User: How does a binder cover exposed hydrophobic side chains while satisfying the charges and backbone groups around them? That is the problem at this site on ribosomal silencing factor RsfS from Acidobacteriota.

The target sequence is: MQTENQLSEAIEAALDKKAQDAVVVELGDICSFTNYFLICTGTSTRHNQTIADHIQETLKKQGVRPLHIEGHTEGEWILLDYVDFVVHIFSARAREFYDLERLWRAGKRHDARDLIGQRVP

The starting 86-residue minibinder is: MSIEQRLALQLAKTLLYLVNRSRRRMAEAGSKNIAKKRRLRSAASRIEAIIVEIERSDGSENERLHEELVDIWDEAFYASDEEANQ

Modelled complex:
């Protein structure tokens, strides 16, 4: 399964569980560790966990597992590292408080809904 | 642990993970960018120290430590953008 298909499947899985404000950041050479971030927001820590679990279940059916998971137990900021893309699921509190999108501000931003169906650039 | 302390700890751990992912990817690619390798190694060490500081604190330093984490990240990754703009 190619990276573009995996990212599209992850986006669909997140939206299927009502993830909010889903954005893809295309990183280029800035960060060196991945090609894309998928960033979205749940309404609670439990909702974040549900989004993360559904992404994992969806990709597992295609034989794809994350290299690393961070923050699932606490649920305020969950990271799923799929190597060529990294998923970030935030509570609204974490997303606003840290202004974390500033950290990767040089990346090109896409509305995640525009990338459904393997339209990843 | 307060919510702000938990968030600061999560920020630190996540940034450390991502810095180390970049270090591994550079090593796997055989990168010869010594300056960036040094910045990332320094960033990792500084973030590790901040994690210890957060875990041992009562939360009174969280805002300072958060600002320090952001500065470490910018120095590790953003400095290359400044050099490219010369």
């Amino acid at each position: 399964m190619q990276t573009e298909n995996q990212l599209s499947e992850a986006i669909e899985a997140a939206l299927d569980k009502k993830a909010q404000d889903a954005v893809v950041v295309e990183l280029g050479d800035i960060c060196s560790f991945t090609n894309y971030f998928l960033i979205c927001t749940g309404t609670s820590t439990r909702h974040n966990q549900t989004i993360a679990d559904h992404i994992q279940e969806t990709l597992k059916k295609q034989g794809v597992r994350p290299l690393h998971i961070e923050g699932h137990t606490e649920g305020e900021w969950i990271l799923l590292d799929y190597v060529d893309f990294v998923v970030h699921i935030f509570s609204a509190r974490a997303r606003e408080f840290y202004d974390l999108e500033r950290l990767w501000r040089a990346g090109k931003r896409h509305d995640a809904r525009d990338l459904i169906g393997q339209r990843v650039p | 642990m307060s919510i702000e302390q938990r968030l600061a700890l999560q920020l630190a751990k996540t940034l450390l993970y991502l810095v180390n992912r970049s270090r591994r990817r550079m090593a796997e690619a055989g990168s010869k960018n010594i300056a960036k390798k040094r910045r990332l190694r320094s960033a990792a060490s500084r973030i590790e120290a901040i994690i210890v500081e957060i875990e041992r604190s009562d939360g009174s330093e969280n805002e300072r430590l958060h600002e320090e984490l952001v500065d470490i990240w910018d120095e590790a990754f953003y400095a290359s953008d400044e050099e490219a703009n010369q």

Reply: It has to match both shape and polarity across strands, loops and helices. All structures and binding outcomes here are computed, and none is measured.

User: Does Tyr17Lys + Val70Tyr make this a better or a worse binder? Binder Tyr17 touches target His68 and Asp81, and binder Val70 meets target Leu103.

Reply: Neither; predicted binding stays comparable. Lys17 forms a salt bridge with target Glu70, and Tyr70 adds target Asp99 and Arg102, perhaps offsetting the lost contacts. Only improvements are carried forward, so the starting design stays.

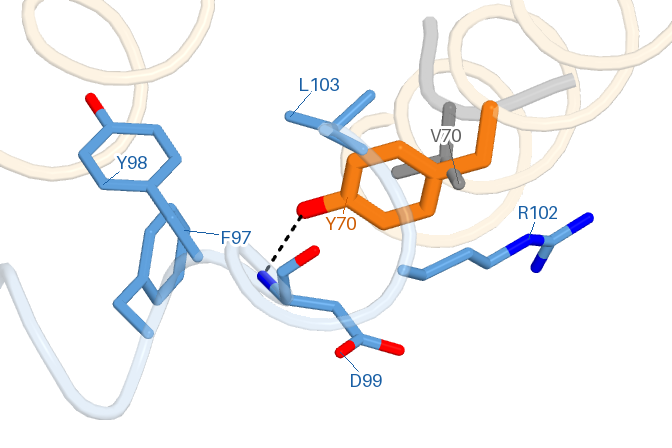
Val70Tyr near target Asp99, Arg102 and Leu103, with the old side chain gray, the new one orange and target residues blue. Here and below, any dashes link polar atoms that lie close in one sampled model; the text counts only contacts that most of the models share.

User: Is Leu7Tyr a help, a hindrance, or neither? The leucine rests against target Glu76, Arg93 and Tyr98.

Reply: Neither, by prediction. Tyrosine keeps those partners, hydrogen-bonds to target Glu76 and reaches Ala94 and Phe97. Burying its hydroxyl may cost what the added contacts earn.

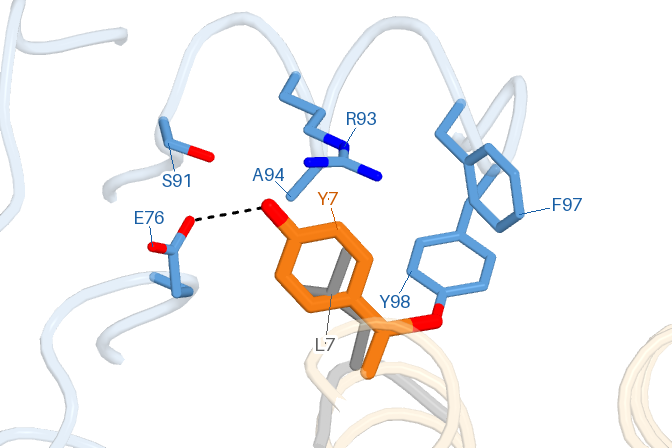
Leu7Tyr beside target Glu76, Arg93, Phe97 and Tyr98.

User: Is Gln10Tyr + Leu18Phe an improvement or a regression? The glutamine hydrogen-bonds to target Trp77's backbone, and the leucine contacts target Phe33 and Leu79.

Reply: A predicted regression. Tyr10 adds target Glu70 and Gly71, and Phe18 adds target Phe37, Val86 and His88, but binder Arg25 loses its salt bridge to target Asp84. The larger rings may displace the first helix.

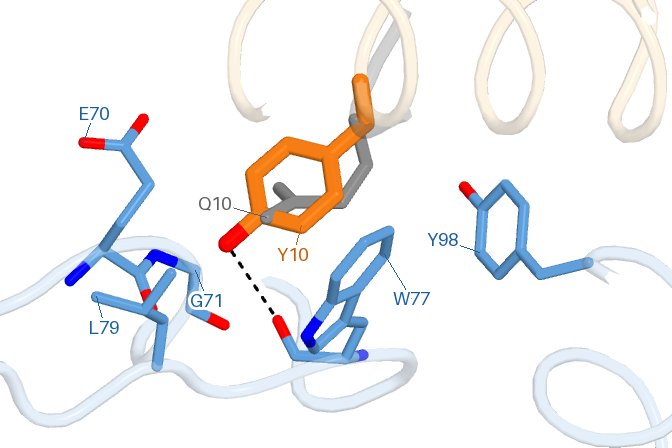
Gln10Tyr beside target Glu70, Gly71 and Trp77.

User: Can you tell me if Leu15Ala weakens binding? This leucine only grazes target Leu103.

Reply: Yes, it is predicted to. Alanine has no lasting target contact, and binder Arg21 stops packing against target Phe33. Leu15 probably supports the interface from behind.

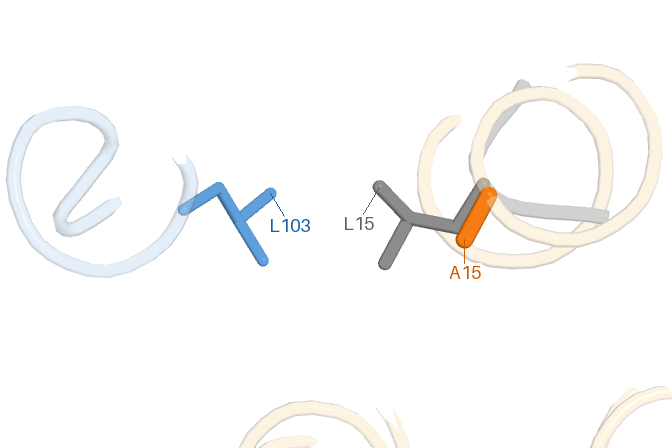
Leu15Ala near target Leu103.

User: Does Thr14His + Leu18Val make a weaker binder? The threonine lies against target Trp77, the leucine against target Phe33 and Leu79.

Reply: Yes, weaker in the model. His14 adds target Glu70 and Leu79, but Val18 keeps only target Phe33, which binder Ser22 and Trp73 both lose. Looser packing there may be responsible, through either substitution.

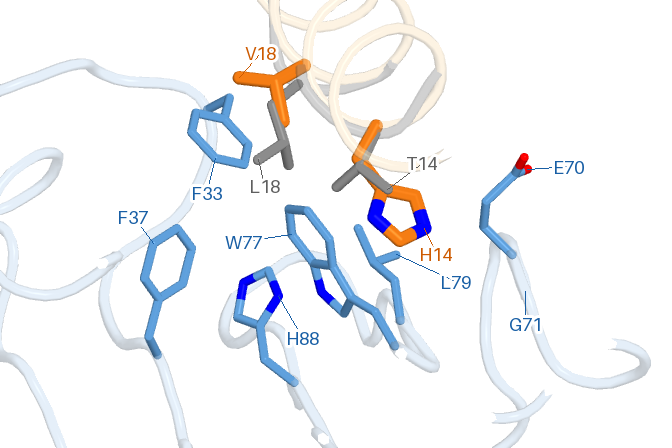
Thr14His + Leu18Val among target Phe33, Glu70, Trp77 and Leu79.

User: Is the binder better or worse with Ala8Met + Arg21Tyr? The alanine's backbone hydrogen-bonds to target Tyr98, while the arginine pairs with target Asp81 and bonds to Phe33's backbone.

Reply: Worse, as computed. Met8 meets target Phe97, Tyr21 merely leans on target Asp81, and binder Leu18 and Arg25 lose interactions with target Phe33. Removing a positive charge beside an aspartate is a plausible cause, though it is not isolated.

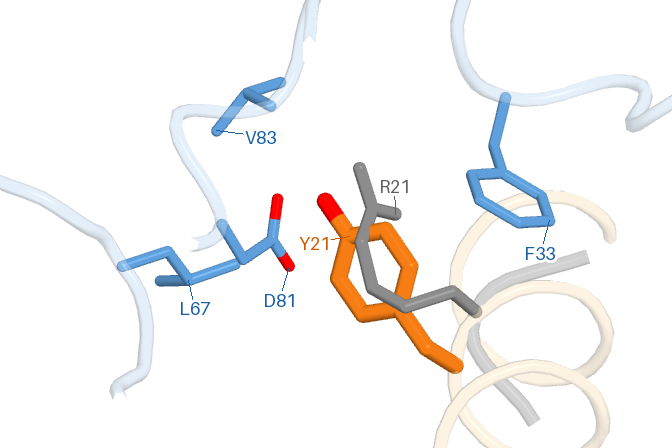
Arg21Tyr beside target Phe33 and Asp81.

User: What is your verdict on Arg6Gln + Tyr17Gly? The arginine forms a salt bridge with target Glu74, and the tyrosine touches target His68 and Asp81.

Reply: Neither a help nor a hindrance in the predictions. Gln6 still touches target Glu74, Gly17 has no stable partner, and binder Thr14 gains target Leu79. Neither original side chain seems essential.

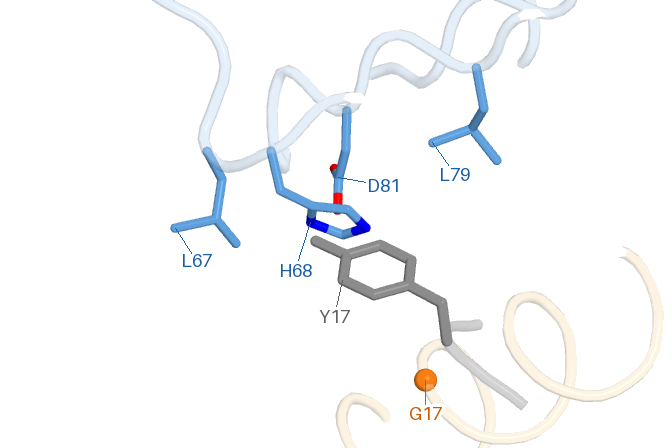
Tyr17Gly near target His68 and Asp81.

User: Is Arg6Lys, at that same bridge to target Glu74, an improvement or a regression?

Reply: Neither; it is predicted to perform on par. Lysine makes no persistent contact, suggesting the bridge is worth little, as is common for exposed ion pairs.

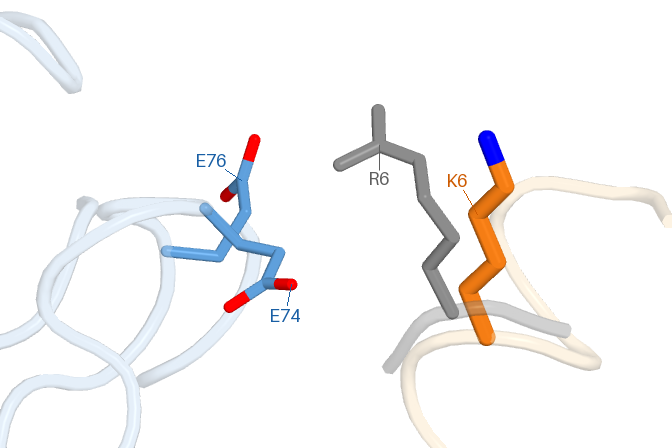
Arg6Lys near target Glu74 and Glu76.

User: Might Lys13Asn + Leu18Trp + Tyr78Glu weaken binding? On the target, the lysine brushes Glu70, the leucine meets Phe33 and Leu79, and the tyrosine rests on Arg105.

Reply: Yes, weaker binding is expected. Asn13 loses contact, Glu78 only skims the target, and Trp18 extends to target Phe37, Val86 and His88. As with Phe18, binder Arg25 loses its bridge to target Asp84, hinting that bulk here shifts the helix.

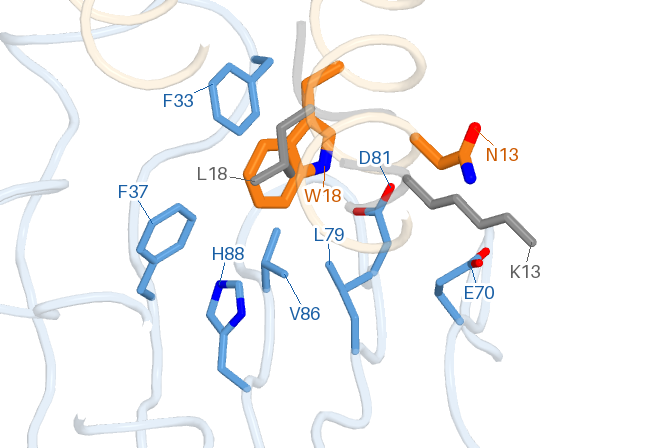
Leu18Trp + Lys13Asn among target Phe33, Phe37, Glu70 and Leu79.

User: Does Leu11Val + His66Met + Asp74Gln make a weaker binder? The leucine touches target Trp77 and Tyr98, the histidine also meets Tyr98, and the aspartate pairs with target Arg105.

Reply: No, modelled binding is about the same. Val11 contacts target Trp77 and Leu100, Met66 keeps target Tyr98, and the salt bridge disappears. Preserved hydrophobic contact may be enough.

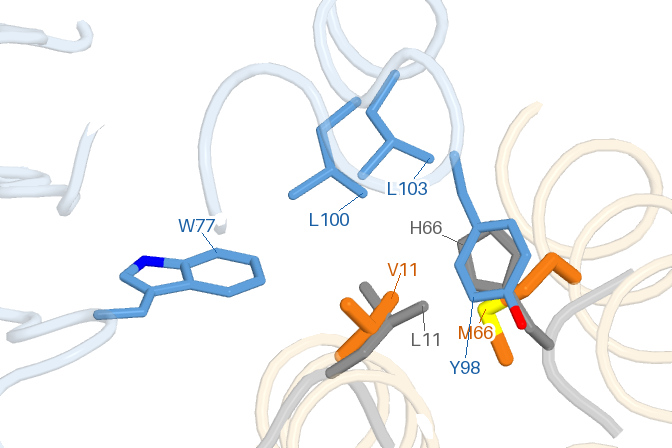
Leu11Val + His66Met among target Trp77, Tyr98 and Leu100.

User: Does Gln10Leu + Leu18Ile + Lys36His give a better or a worse binder? The glutamine hydrogen-bonds to target Trp77, the leucine meets target Phe33 and Leu79, and the lysine bonds to target Ile30 and Ser32.

Reply: A worse one, by prediction. Leu10 and His36 lose those hydrogen bonds. Ile18 keeps its partners, but binder Trp73 and Phe77 come away from target Phe33. Either kind of loss could matter.

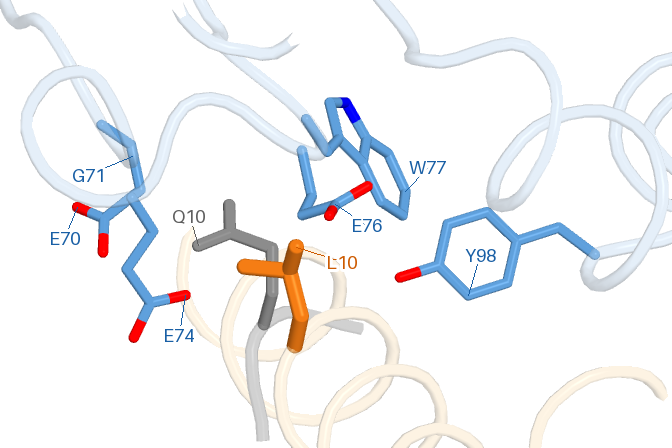
Gln10Leu beside target Glu76 and Trp77.

User: Does Tyr17His + Trp73Tyr help, hinder, or neither? The tyrosine touches target His68 and Asp81; the tryptophan spans target Phe33 and Leu103, hydrogen-bonding to the latter's backbone.

Reply: It hinders predicted binding. His17 retains both partners, whereas Tyr73 keeps only its packing against target Leu103. That makes position 73 the likelier cause.

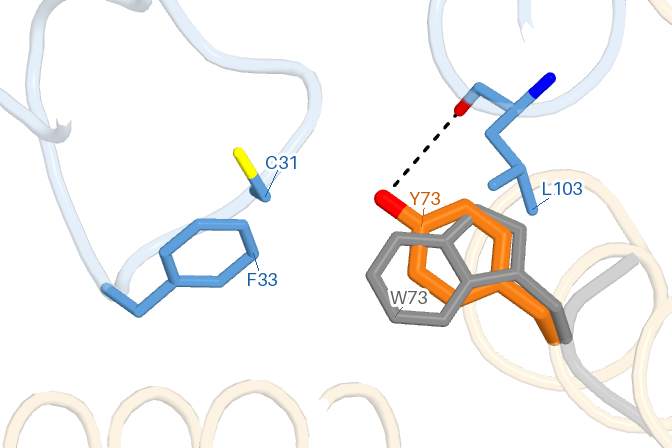
Trp73Tyr near target Phe33 and Leu103.

User: Is Leu15Phe + Lys36Arg a step up or down from the best design so far? The leucine grazes target Leu103, and the lysine hydrogen-bonds to target Ile30 and Ser32.

Reply: Neither; it is predicted to be on par. Phe15 sits against target Leu103, and Arg36 keeps the bond to target Ile30. Unlike alanine, phenylalanine may supply the bulk that position 15 needs.

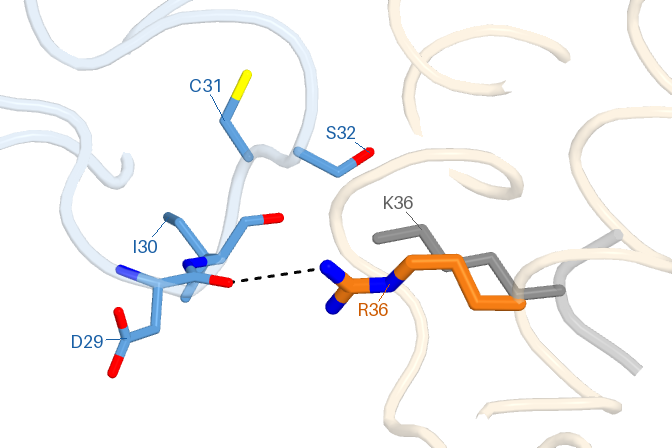
Lys36Arg beside target Ile30 and Ser32.

User: Can you tell me if Trp73Arg alone weakens binding? This tryptophan, on the binder's third helix, spans target Phe33 and Leu103 and bonds to the latter's backbone.

Reply: Yes, computed binding is weaker, and the starting design remains the best design so far. Arginine lies along target Leu103 and Trp104, without Phe33 or the backbone bond. The site seems to suit tryptophan's combination of a broad ring and a well-placed hydrogen-bond donor.

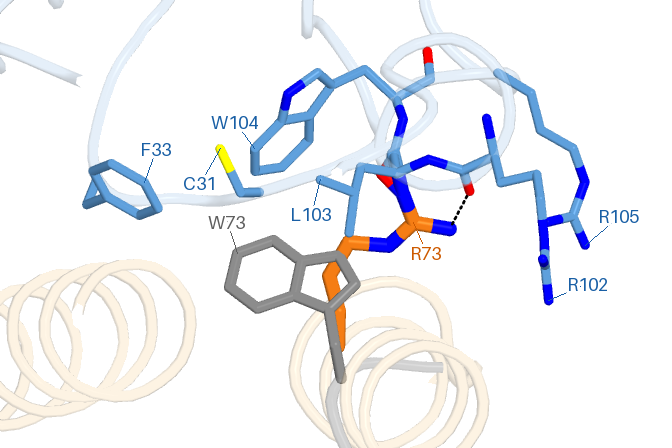
Trp73Arg near target Phe33, Leu103 and Trp104.

User: Does Tyr17Arg + Phe77Trp make a weaker binder? The tyrosine contacts target His68 and Asp81, the phenylalanine target Cys31 and Phe33.

Reply: No, a stronger one is predicted, and both substitutions are kept. Arg17 hydrogen-bonds to target His68, binder Trp77 covers target Cys31 and Phe33, and binder Ser22 gains a bond to target Phe33's backbone. Better seating on that loop may contribute, but neither substitution can take sole credit.

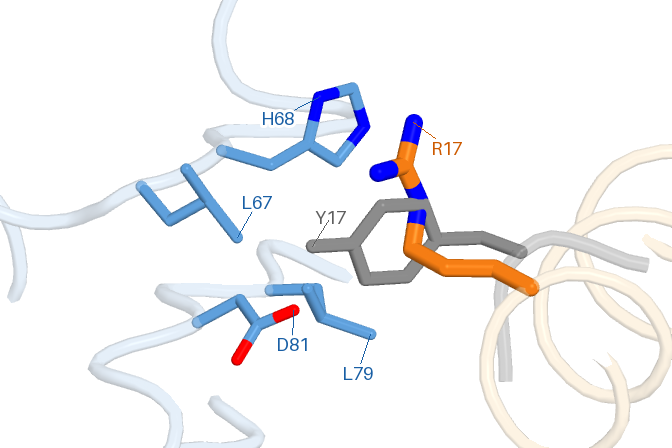
Tyr17Arg beside target His68 and Asp81.

User: Does His66Ala make that design better or worse? The histidine lies against target Tyr98 and hydrogen-bonds to its backbone.

Reply: Better in the model, so it is carried forward. Alanine still touches target Tyr98 without the bond, and binder Leu7 gains target Ala94. A small side chain may let the helices settle, though the contacts do not fully explain the gain.

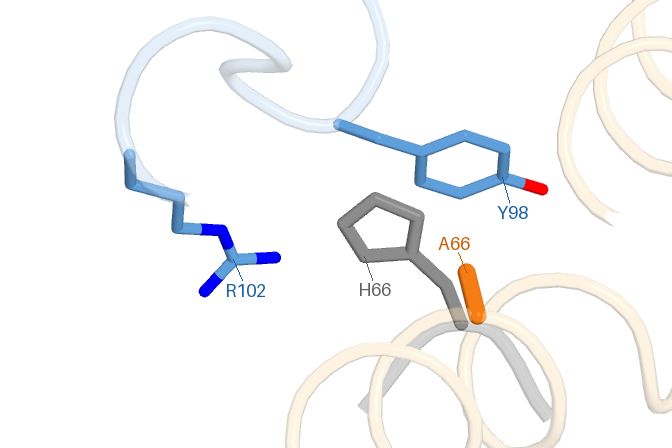
His66Ala near target Tyr98 and Arg102.

User: Is Glu4Phe + Ser22Gln + Tyr78Ile a help, a hindrance, or neither? The glutamate skims target Phe97 and Tyr98, and the serine hydrogen-bonds to target Ser32 and Phe33. The tyrosine touches target Ala106 and bonds to Leu103's backbone.

Reply: A predicted hindrance, so none is kept. Phe4 meets target Phe97, Gln22 bonds to the same loop as the serine, and Ile78 shifts to target Arg105. Losing the tyrosine's bond, or binder Arg21's contact with target Val83, may outweigh the additions.

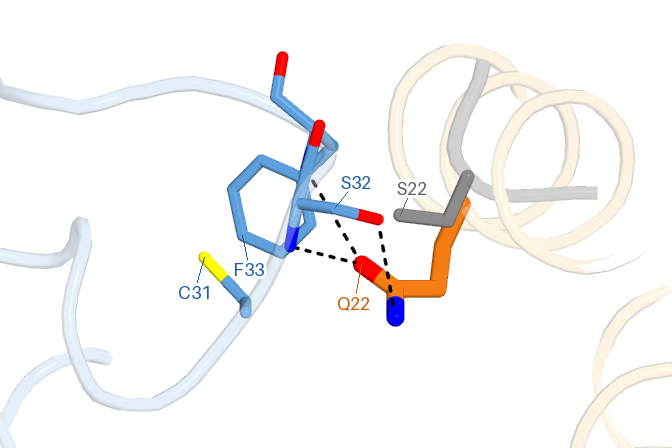
Ser22Gln beside target Ser32 and Phe33.

User: Is Ala8Val + Val70Leu + Ser80Val an improvement or a regression over the best design so far? The alanine brushes target Tyr98, the valine contacts target Arg102 and Leu103, and the serine has no regular target partner.

Reply: A predicted improvement, and all are kept. Val8 rests on target Tyr98, Leu70 adds target Asp99 and a backbone bond to Arg102, and Val80 stays off the target. Binder Asp71 and Asp74 gain salt bridges to target Arg102. Slightly larger aliphatic groups may fill gaps, though their separate effects are unknown.

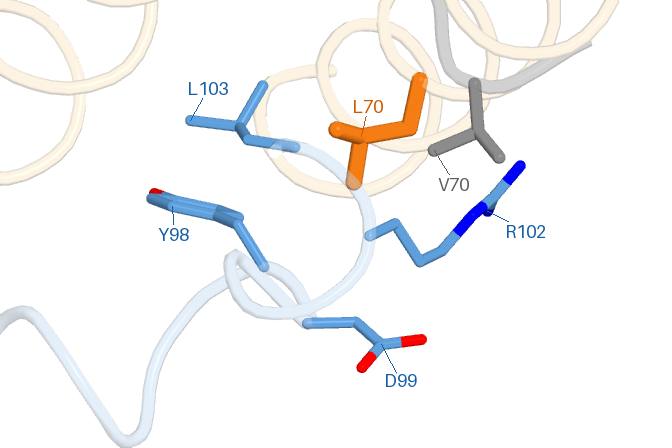
Val70Leu among target Asp99, Arg102 and Leu103.

User: Which design is best overall?

Reply: The one carrying Ala8Val + Tyr17Arg + His66Ala + Val70Leu + Phe77Trp + Ser80Val. It is predicted to be far better than the start, with a confidently modelled interface.

Its sequence is: MSIEQRLVLQLAKTLLRLVNRSRRRMAEAGSKNIAKKRRLRSAASRIEAIIVEIERSDGSENERLAEELLDIWDEAWYAVDEEANQ

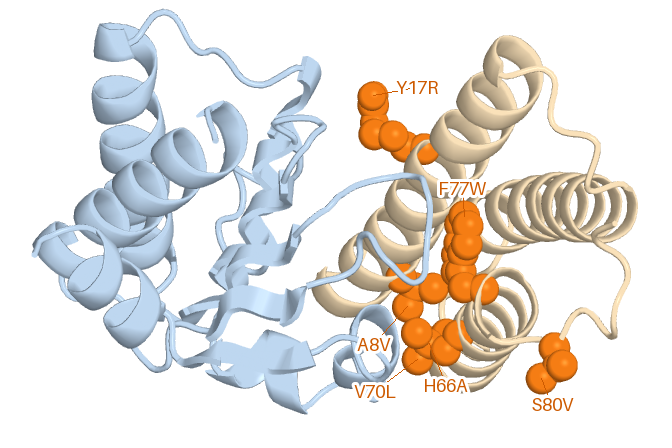
The final complex, with the target pale blue, the binder pale orange and side chains that differ from the start as orange spheres.

User: What does this target want from a binder?

Reply: The predictions favor well-fitted hydrophobic cover over target Phe33 and Leu103. On the binder, that means tryptophan at 73, a large aromatic at 77, leucine at 18 and supporting bulk at 15. Around target Tyr98 and Arg102, they favor alanine at binder position 66 and, less certainly, valine at 8 and leucine at 70, with acidic neighbors facing the arginine.

Binder Gln10 and Thr14 against target Trp77, and binder Arg21 against target Asp81, look worth keeping, though that evidence comes from combined substitutions. Binder positions 6 and 17 are more forgiving. The predictions argue against trimming position 15 to alanine, replacing Trp73, reshaping Leu18, or adding contacts at the expense of those around target Phe33.